# Fitting a nanobody to a mixed oily and acidic surface on a PqqD family protein

The site on this PqqD family protein from Halieaceae poses a mixed chemical problem. Hydrophobic side chains from its helices and strands lie among aspartates and exposed backbone groups. A binder has to cover the oily parts without leaving buried polar groups short of partners.

Target sequence: MDLDQLISLSPKVISQEIAGETVILDLQSECYFGLDAVGSRIWQLIREDASLRTIRDTLLEEYEVEEAQLLSDLEALLADARQRGLITLHRAPHTTDQTHN

Starting nanobody: EVQLVESGGGLVQPGGSLRLSCAASGRDFSSYNMGWFRQAPGKGRELVASIEAYGGNTYYPDSVEGRFTISRDNAKRMVYLQMNSLRAEDTAVYYCAARRPLGIFNSEYYWGQGTQVTVSS

A model of the two together, with the target as the first chain:
């Protein structure tokens, strides 16, 4: 997992927290999605522009989970959300060549 | 995709105990909220215990509170239901269930095939 990846929310979704869970409406597909308590925390951090590294560090502090398992679960959740069109993932450009070119 | 296989059902006398087991396969077991449901003949499925991921809370309805205990072992990918002080009304097929962290609203569960518990009286 590349912890330097950037996460963008789809501009076509609306979300609301209800009783510690998140309801997401995709305006393009008109489908409703739900996130449980942990997924809701992740979604909130993404809305606050947290890096994937910050999300990992925050969840390790807030929950009872080992890092390797958290990263595996996070990768799966993000892949599922991307496949459903709820988020996009992208990398910041590497700067190494820019300093020597 | 998680696959769930229940075991440990059987015939037991009133006041007795049983321990149900649920073996899970697939990725991401530790991130799933897990639960046990039961269904008596002619009735809908009823939640009897749930346990959240990542050291989260357990929940029990009043009908089983104090008699049933859910637990999980993430390393072995197992969920357990300890049932004590069993009564005739606990007779049902018991299903292990898993809820994905992200899914269709009003969540879909993945279900096991079920295991029969019969309390004879």
């Amino acid at each position: 997992m590349d912890l330097d990846q950037l996460i963008s929310l789809s501009p076509k979704v609306i979300s609301q927290e209800i009783a510690g869970e998140t309801v997401i409406l995709d305006l393009q597909s008109e489908c409703y999605f739900g996130l449980d308590a942990v997924g809701s925390r992740i979604w909130q951090l993404i809305r606050e522009d947290a890096s994937l590294r910050t999300i990992r560090d925050t969840l390790l502090e807030e929950y009872e989970v080992e890092e390797a398992q958290l990263l595996s679960d996070l990768e799966a959740l993000l892949a599922d959300a991307r496949q459903r069109g709820l988020i996009t993932l992208h990398r910041a450009p590497h700067t190494t060549d820019q300093t020597h070119n | 995709e998680v696959q769930l296989v229940e075991s440990g059902g059987g015939l037991v006398q009133p006041g007795g105990s049983l321990r149900l087991s649920c073996a899970a396969s697939g990725r991401d077991f530790s991130s799933y909220n897990m639960g046990w449901f039961r269904q008596a003949p002619g009735k809908g499925r009823e939640l009897v215990a749930s346990i959240e991921a990542y050291g989260g809370n357990t929940y029990y309805p009043d009908s089983v509170e104090g008699r049933f205990t859910i637990s999980r072992d993430n390393a072995k990918r197992m969920v357990y239901l300890q049932m004590n002080s069993l009564r005739a009304e606990d007779t049902a097929v018991y299903y292990c269930a898993a809820r994905r962290p992200l899914g269709i609203f009003n969540s879909e569960y993945y279900w096991g095939q079920g295991t029969q518990v019969t309390v004879s009286s």

Numbering is sequential along each chain, with no antibody scheme applied. All structures and changes in binding here come from computation, not measurement.

The starting nanobody uses all three binding loops. CDR1 sits by the target's Gln69 and Asp73, and CDR2 lays Tyr54 on a hydrophobic patch. CDR3 forms backbone hydrogen bonds with the target's Tyr32, Gly34 and Asp36. Each trial makes substitutions in the current lead, the best design so far, and is compared with it.

## Trial 1: Ser31→Tyr + Gly55→Lys

The Ser31→Tyr + Gly55→Lys variant is predicted to bind more weakly than the starting design, which remains the lead. Ser31 rests against the target's Asp73, while Gly55 only grazes its Glu64. Both replacements are much larger and may crowd the interface, but the variant has no reliable pose in which to check this.

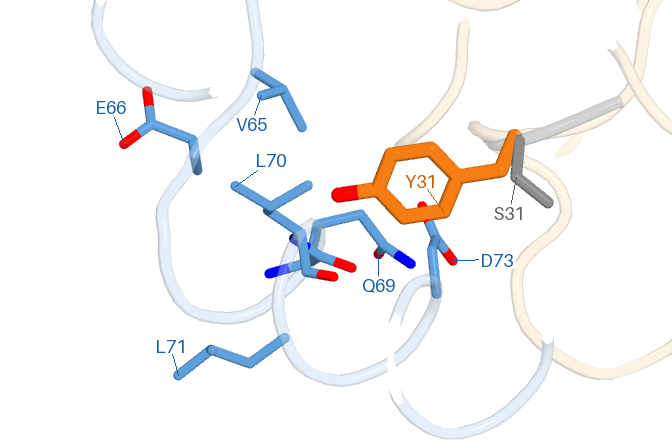
Ser31→Tyr laid onto the earlier pose near the target's Gln69 and Asp73, with the old side chain gray, the new one orange and target residues blue. In every panel, a dashed line is a polar contact in that particular model; the description keeps to bonds found in a majority of the models.

## Trial 2: Tyr54→Asp

Tyr54→Asp is expected to leave affinity roughly intact, and the lead stays as it is. Tyr54 packs against the target's Val38, Tyr63, Val65 and Leu70, hydrogen bonds to Asp73 and pairs its backbone with Glu64. Aspartate looks ill suited to this oily, acidic spot, and the variant cannot be placed with confidence. The contacts do not explain the tie.

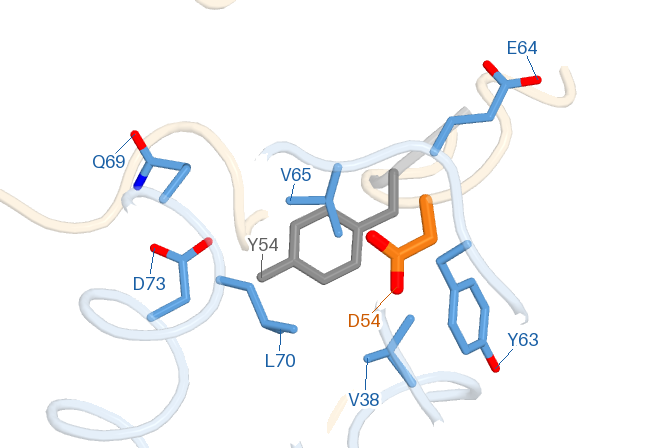
Tyr54→Asp laid onto the earlier pose, among the target's Val38, Tyr63, Val65, Leu70 and Asp73.

## Trial 3: Tyr54→Phe + Arg100→Thr

With the current lead as the baseline, Tyr54→Phe + Arg100→Thr keeps predicted affinity about level, and neither substitution is adopted. Phenylalanine lacks the hydroxyl that tyrosine offers the target's Asp73, and threonine replaces an arginine that only brushes its Asp80. The nanobody takes a different pose, in which neither new residue makes lasting contact. Similar predictions can evidently hide different arrangements.

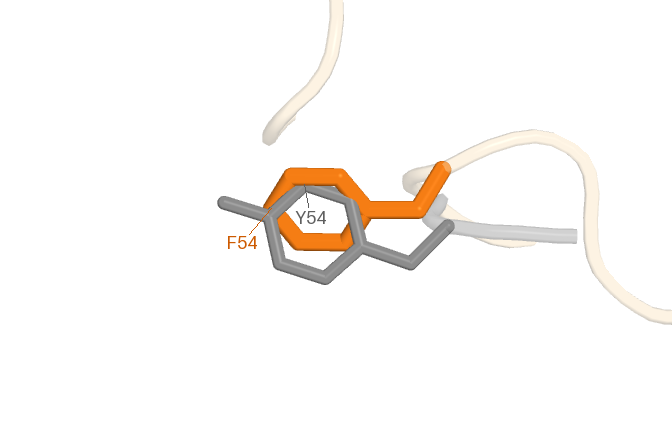
Tyr54→Phe with the old binder laid onto the new pose, where no target residue is close enough to draw.

## Trial 4: Tyr54→Asp + Pro101→Gly

For modelled binding, Tyr54→Asp + Pro101→Gly is detrimental, so the pair is dropped. Pro101 in CDR3 makes a backbone hydrogen bond with the target's Asp36, and the variant has no dependable pose. Since Tyr54→Asp alone is roughly neutral, suspicion falls on the glycine, alone or in combination. Losing proline's rigidity may loosen the loop.

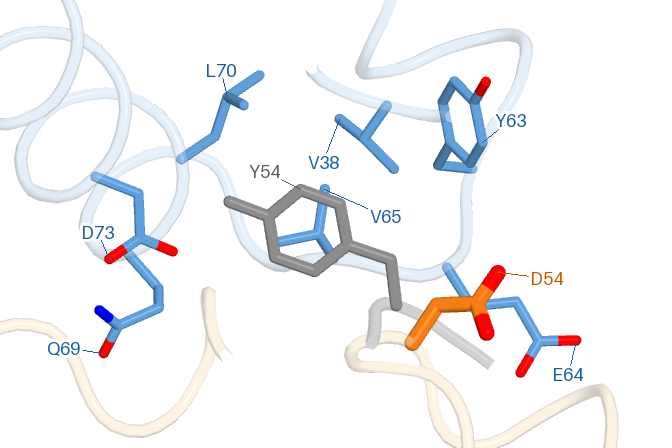
Tyr54→Asp laid onto the earlier pose, beside the target's Val38, Tyr63, Glu64 and Asp73.

## Trial 5: Pro101→His + Ile104→Leu

I'd call Pro101→His + Ile104→Leu a predicted winner, and it becomes the current lead. His101 hydrogen bonds to the target's Asp36 and packs against Val38, replacing proline's backbone contact. Where Ile104 touches only the target's Phe33, Leu104 also reaches Leu35, Leu77, Asp80, Ala81 and Leu86.

The pose shifts too. The binder's Leu102 leaves the target's Leu77 and meets Ile42, while its Arg100 gains a salt bridge with Asp73. Having both leucines on hydrophobic surface plausibly helps, though neither substitution can claim the credit alone.

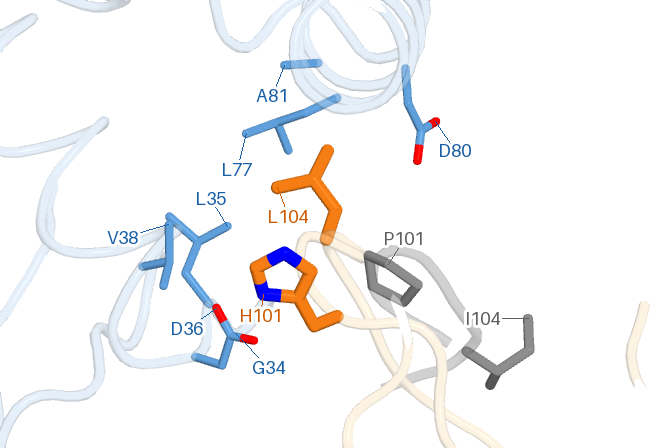
Pro101→His + Ile104→Leu with the old binder laid onto the new pose, near the target's Leu35, Asp36, Val38 and Leu77.

## Trial 6: Ser31→Gln + Phe105→Val

For the Ser31→Gln + Phe105→Val variant, computed binding deteriorates, and the lead stands. Ser31 now hydrogen bonds to the target's Gln69 and Asp73, and Phe105 leans on its Phe33. Glutamine may be too long for the first job and valine too short for the second, although no trustworthy pose confirms either idea.

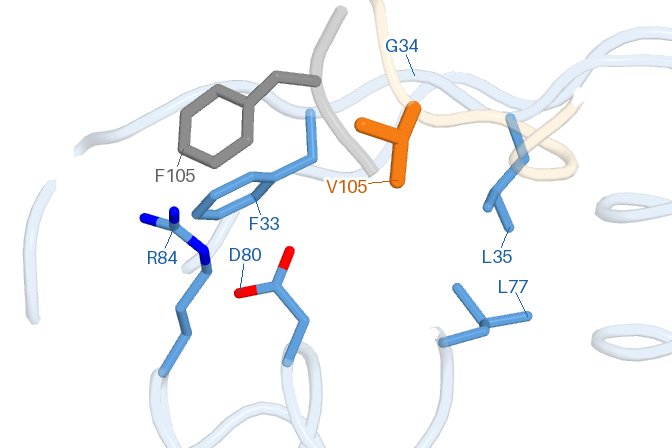
Phe105→Val laid onto the earlier pose, near the target's Phe33, Leu35 and Arg84.

## Trial 7: Leu102→Asn

The Leu102→Asn variant has weaker predicted binding than the current lead and is set aside. Leu102 packs against the target's Val38, Ile42 and Asp73, whereas the variant's placement is uncertain. Asparagine is similar in size but polar, so this lone substitution suggests that the spot needs a hydrophobic side chain. An amide would give up water for a largely oily surface.

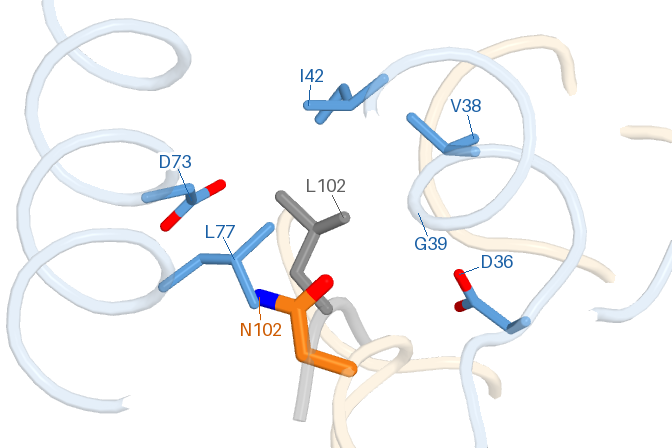
Leu102→Asn laid onto the earlier pose, facing the target's Val38, Ile42 and Asp73.

## Trial 8: Gly55→Thr + Leu102→Ile

Gly55→Thr + Leu102→Ile is expected to lower affinity, leaving the lead unchanged. No convincing pose emerges. Isoleucine is as oily as leucine but branches closer to the backbone, which may spoil the fit against the target's Val38 and Ile42. Alternatively, threonine may strain CDR2 where glycine skims the target's Glu64.

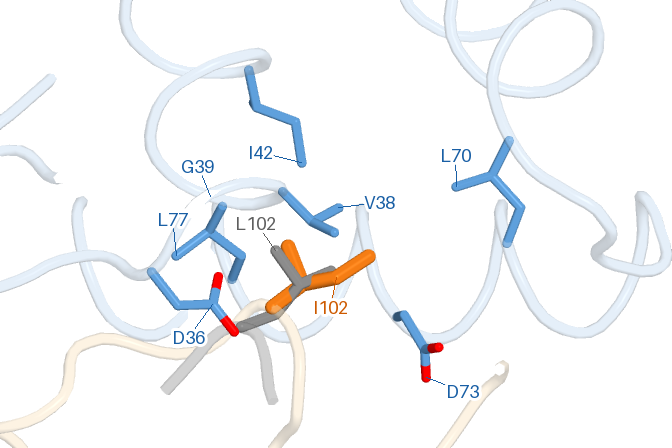
Leu102→Ile near the target's Val38, Ile42, Asp73 and Leu77.

## Trial 9: Ser31→Asn + Asn33→Gly

Relative to the current lead, Ser31→Asn + Asn33→Gly lowers predicted affinity sharply and is discarded. The binder's Ser31 hydrogen bonds to the target's Gln69 and Asp73, and its Asn33 to the target's Asp36. Glycine removes one of these side chains and asparagine changes the other's reach. Disturbing both could unseat CDR1, but the variant's pose is unresolved.

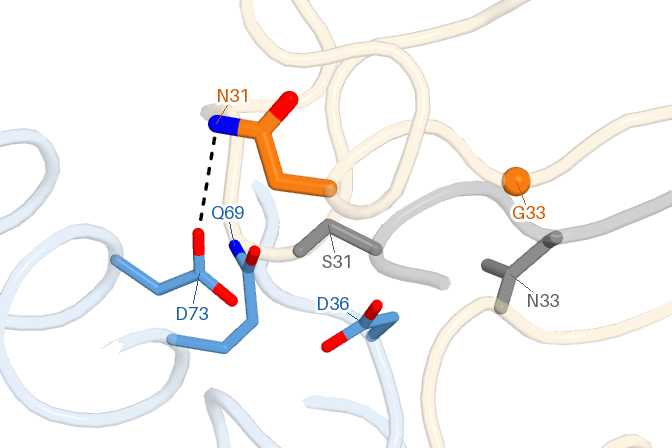
Ser31→Asn + Asn33→Gly beside the target's Asp36, Gln69 and Asp73.

## Trial 10: Ser31→Ala + Leu104→Ser

For predicted binding, Ser31→Ala + Leu104→Ser is harmful, so the lead holds. Alanine has no hydroxyl for the target's Gln69 and Asp73. Serine is small and polar, a poor match for the patch that Leu104 covers around the target's Leu35, Leu77 and Leu86. Either loss could matter, and there is no firm pose to consult.

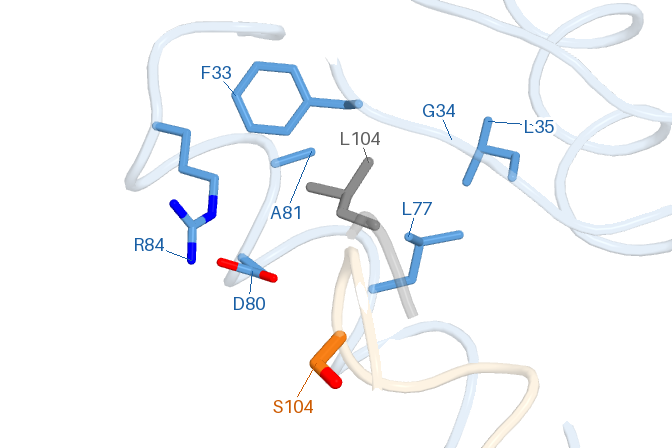
Leu104→Ser laid onto the earlier pose, near the target's Phe33, Leu35, Leu77 and Ala81.

## Trial 11: Arg100→Phe

I'd call Arg100→Phe a big winner for predicted binding, and it takes over as the lead. Arginine's salt bridge with the target's Asp73 gives way to a ring packed against Asp73 and Ala76. The binder's His101 switches its hydrogen bond from the target's Asp36 to Asp73, and its Leu102 regains contact with Leu77.

A salt bridge in contact with water often contributes little. The likely gain here is closer packing along the helix, with histidine supplying a polar partner for the aspartate.

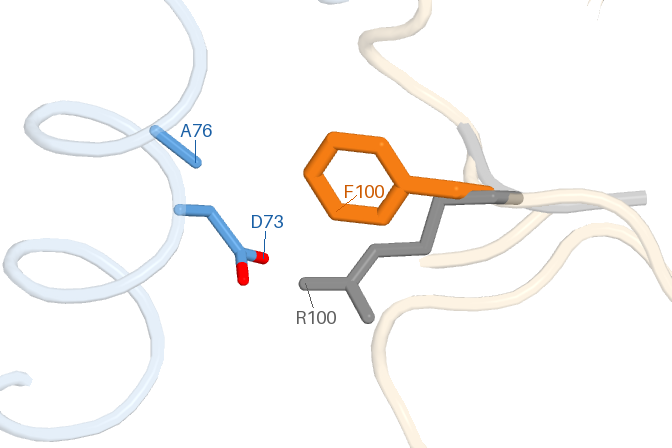
Arg100→Phe beside the target's Asp73 and Ala76.

## Trial 12: Asp28→Thr + Phe105→Met

With Asp28→Thr + Phe105→Met, modelled binding improves, and both are carried forward. Asp28 hydrogen bonds to and packs against the target's Gln69, which Thr28 only just reaches. Met105 keeps phenylalanine's contacts with the target's Phe33 and Arg84, while the binder's Asn33 loses its bond to Asp36. These contacts do not account for the gain. Removing a negative charge near an acidic surface is one possible reason.

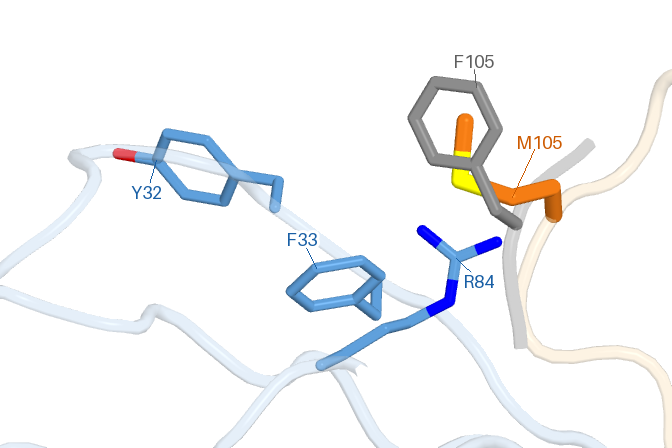
Phe105→Met near the target's Tyr32, Phe33 and Arg84.

## Trial 13: Tyr54→Ser + Leu104→Lys

The Tyr54→Ser + Leu104→Lys variant is predicted to bind far more weakly than the current lead and goes no further. Serine cannot cover the target's Val38, Tyr63, Val65 and Leu70 as tyrosine does. Lysine brings a charge to Leu104's mostly oily patch, where even the target's nearby Asp80 may not offset the cost of burial. With no credible pose, both explanations are tentative.

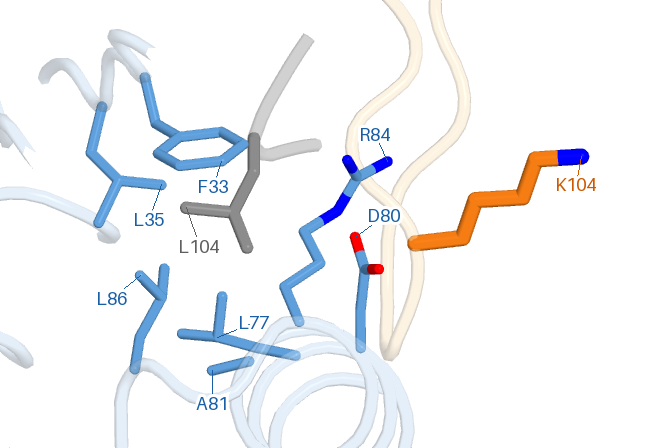
Leu104→Lys laid onto the earlier pose, among the target's Leu35, Leu77, Asp80 and Leu86.

## Trial 14: Gly103→Ser + Ser107→Asp

Gly103→Ser + Ser107→Asp is expected to raise affinity, giving a new lead. Like the glycine before it, Ser103 lightly touches the target's Gly34 and Leu35, and position 107 has no persistent target contact either way. The contacts offer no explanation, though a steadier CDR3 is conceivable.

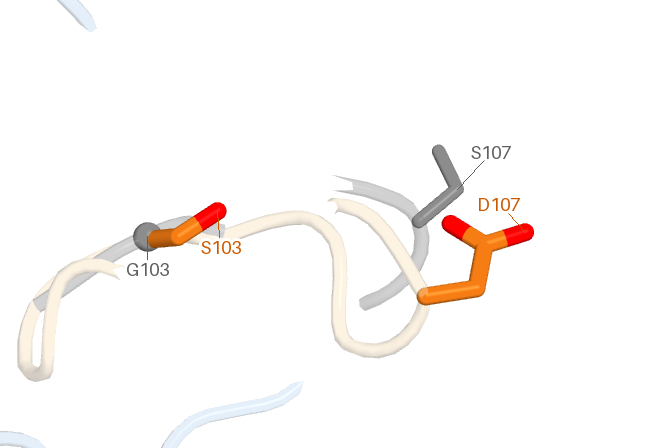
Gly103→Ser + Ser107→Asp, with no target residue near enough to draw.

## Trial 15: Tyr54→Phe + Phe100→Arg

Against the current lead, Tyr54→Phe + Phe100→Arg cuts computed affinity steeply and is rejected. Phe54 still covers its hydrophobic patch and also touches the target's Gln69 and Asp73, but lacks tyrosine's hydrogen bonds to Asp73 and Glu64. Arg100 finds no steady partner, so the packing against the target's Ala76 disappears.

The binder's His101 gains packing against Asp73 but leaves Val38, its Ser31 loses the bond to Gln69, and its Arg99 loses a salt bridge with Asp36. Undoing trial 11 probably contributes, though the missing hydroxyl may too.

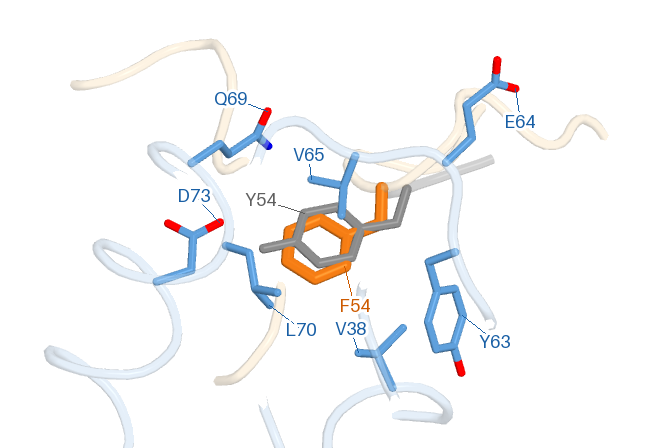
Tyr54→Phe among the target's Val38, Tyr63, Val65, Leu70 and Asp73.

## Trial 16: Gly55→Phe + Leu104→Ala

For modelled binding, Gly55→Phe + Leu104→Ala is severely detrimental, and the lead is retained. Alanine is nonpolar but probably too short to reach the target's Leu35, Leu77 and Leu86 as Leu104 does. Phenylalanine meanwhile adds bulk where Gly55 grazes the target's Glu64. The variant cannot be reliably positioned, and the two effects cannot be separated.

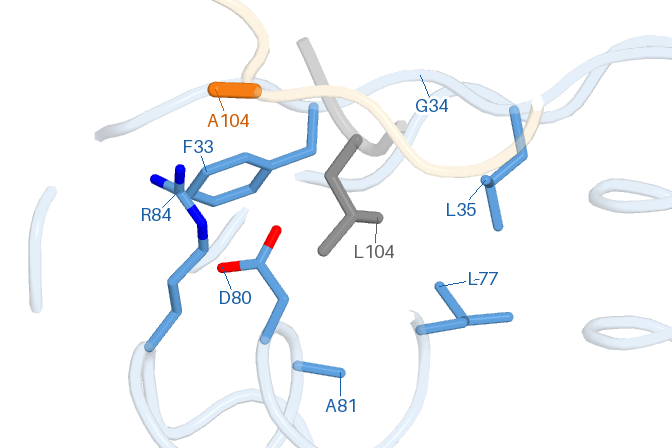
Leu104→Ala laid onto the earlier pose, near the target's Phe33, Leu35, Leu77 and Leu86.

## Trial 17: His101→Gly + Leu104→Ile

I'd call His101→Gly + Leu104→Ile a heavy predicted loser, and it is not kept. Gly101 only skims the target's Asp36, Val38 and Gly39, without histidine's packing or its hydrogen bond to Asp73. Ile104 keeps the backbone bond to the target's Gly34 and most of leucine's packing, trading Phe33 for Arg84.

The binder's Asn33 regains its bond to Asp36, but its Phe100 slips off Ala76 and its Leu102 off Leu77. The contacts point more toward the lost histidine, without isolating it.

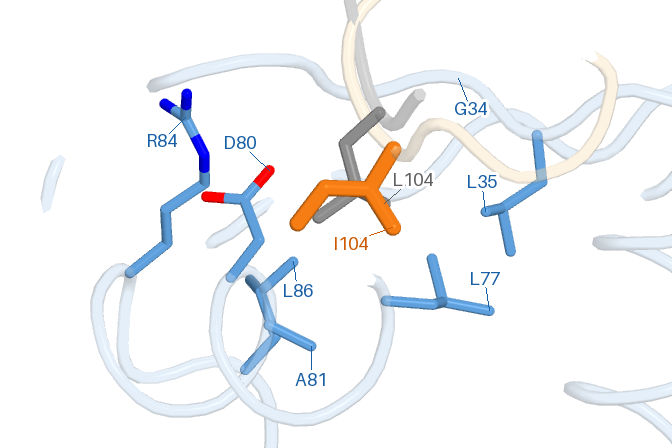
Leu104→Ile among the target's Gly34, Leu35, Leu77, Arg84 and Leu86.

## The resulting design

The best design comes from trial 14 and carries Asp28→Thr + Arg100→Phe + Pro101→His + Gly103→Ser + Ile104→Leu + Phe105→Met + Ser107→Asp. It is predicted to bind far better than the start, with a confidently modelled interface.

Final nanobody: EVQLVESGGGLVQPGGSLRLSCAASGRTFSSYNMGWFRQAPGKGRELVASIEAYGGNTYYPDSVEGRFTISRDNAKRMVYLQMNSLRAEDTAVYYCAARFHLSLMNDEYYWGQGTQVTVSS

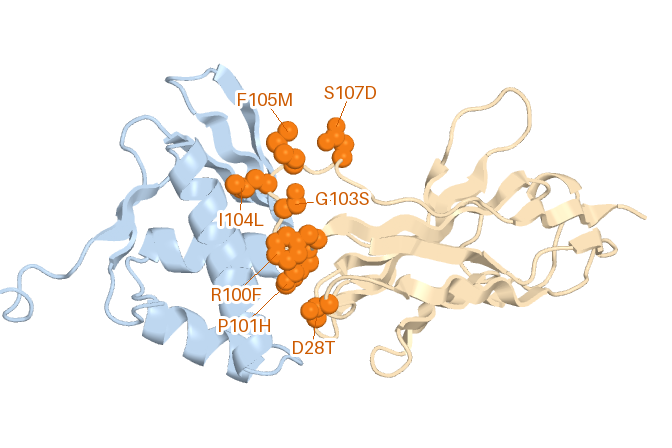
The whole final complex, with the target pale blue, the binder pale orange and side chains that differ from the start as orange spheres.

## What this target wants from a binder

The predictions favor a CDR3 rich in hydrophobic side chains. The clearest evidence comes from single substitutions: phenylalanine over arginine at binder position 100, against the target's Asp73 and Ala76, and leucine over asparagine at 102, against its Val38 and Ile42. Paired substitutions also favor leucine at 104, covering the target's Phe33, Leu35, Leu77 and Leu86, and histidine at 101, which combines packing with a hydrogen bond. Methionine or phenylalanine at 105 can cover the target's Phe33 and Arg84.

Polar partners complete the modelled interface. The binder's Ser31, Tyr54 and His101 all hydrogen bond to the target's Asp73, and its Arg99 pairs with Asp36. Tyr54 also packs broadly, although replacing it in the starting design costs little.

The predictions argue against arginine at 100, glycine at 101, a polar residue at 102, and small or charged residues at 104. They also favor leaving Ser31 and Gly55 alone, a weaker lesson because neither is ever replaced on its own.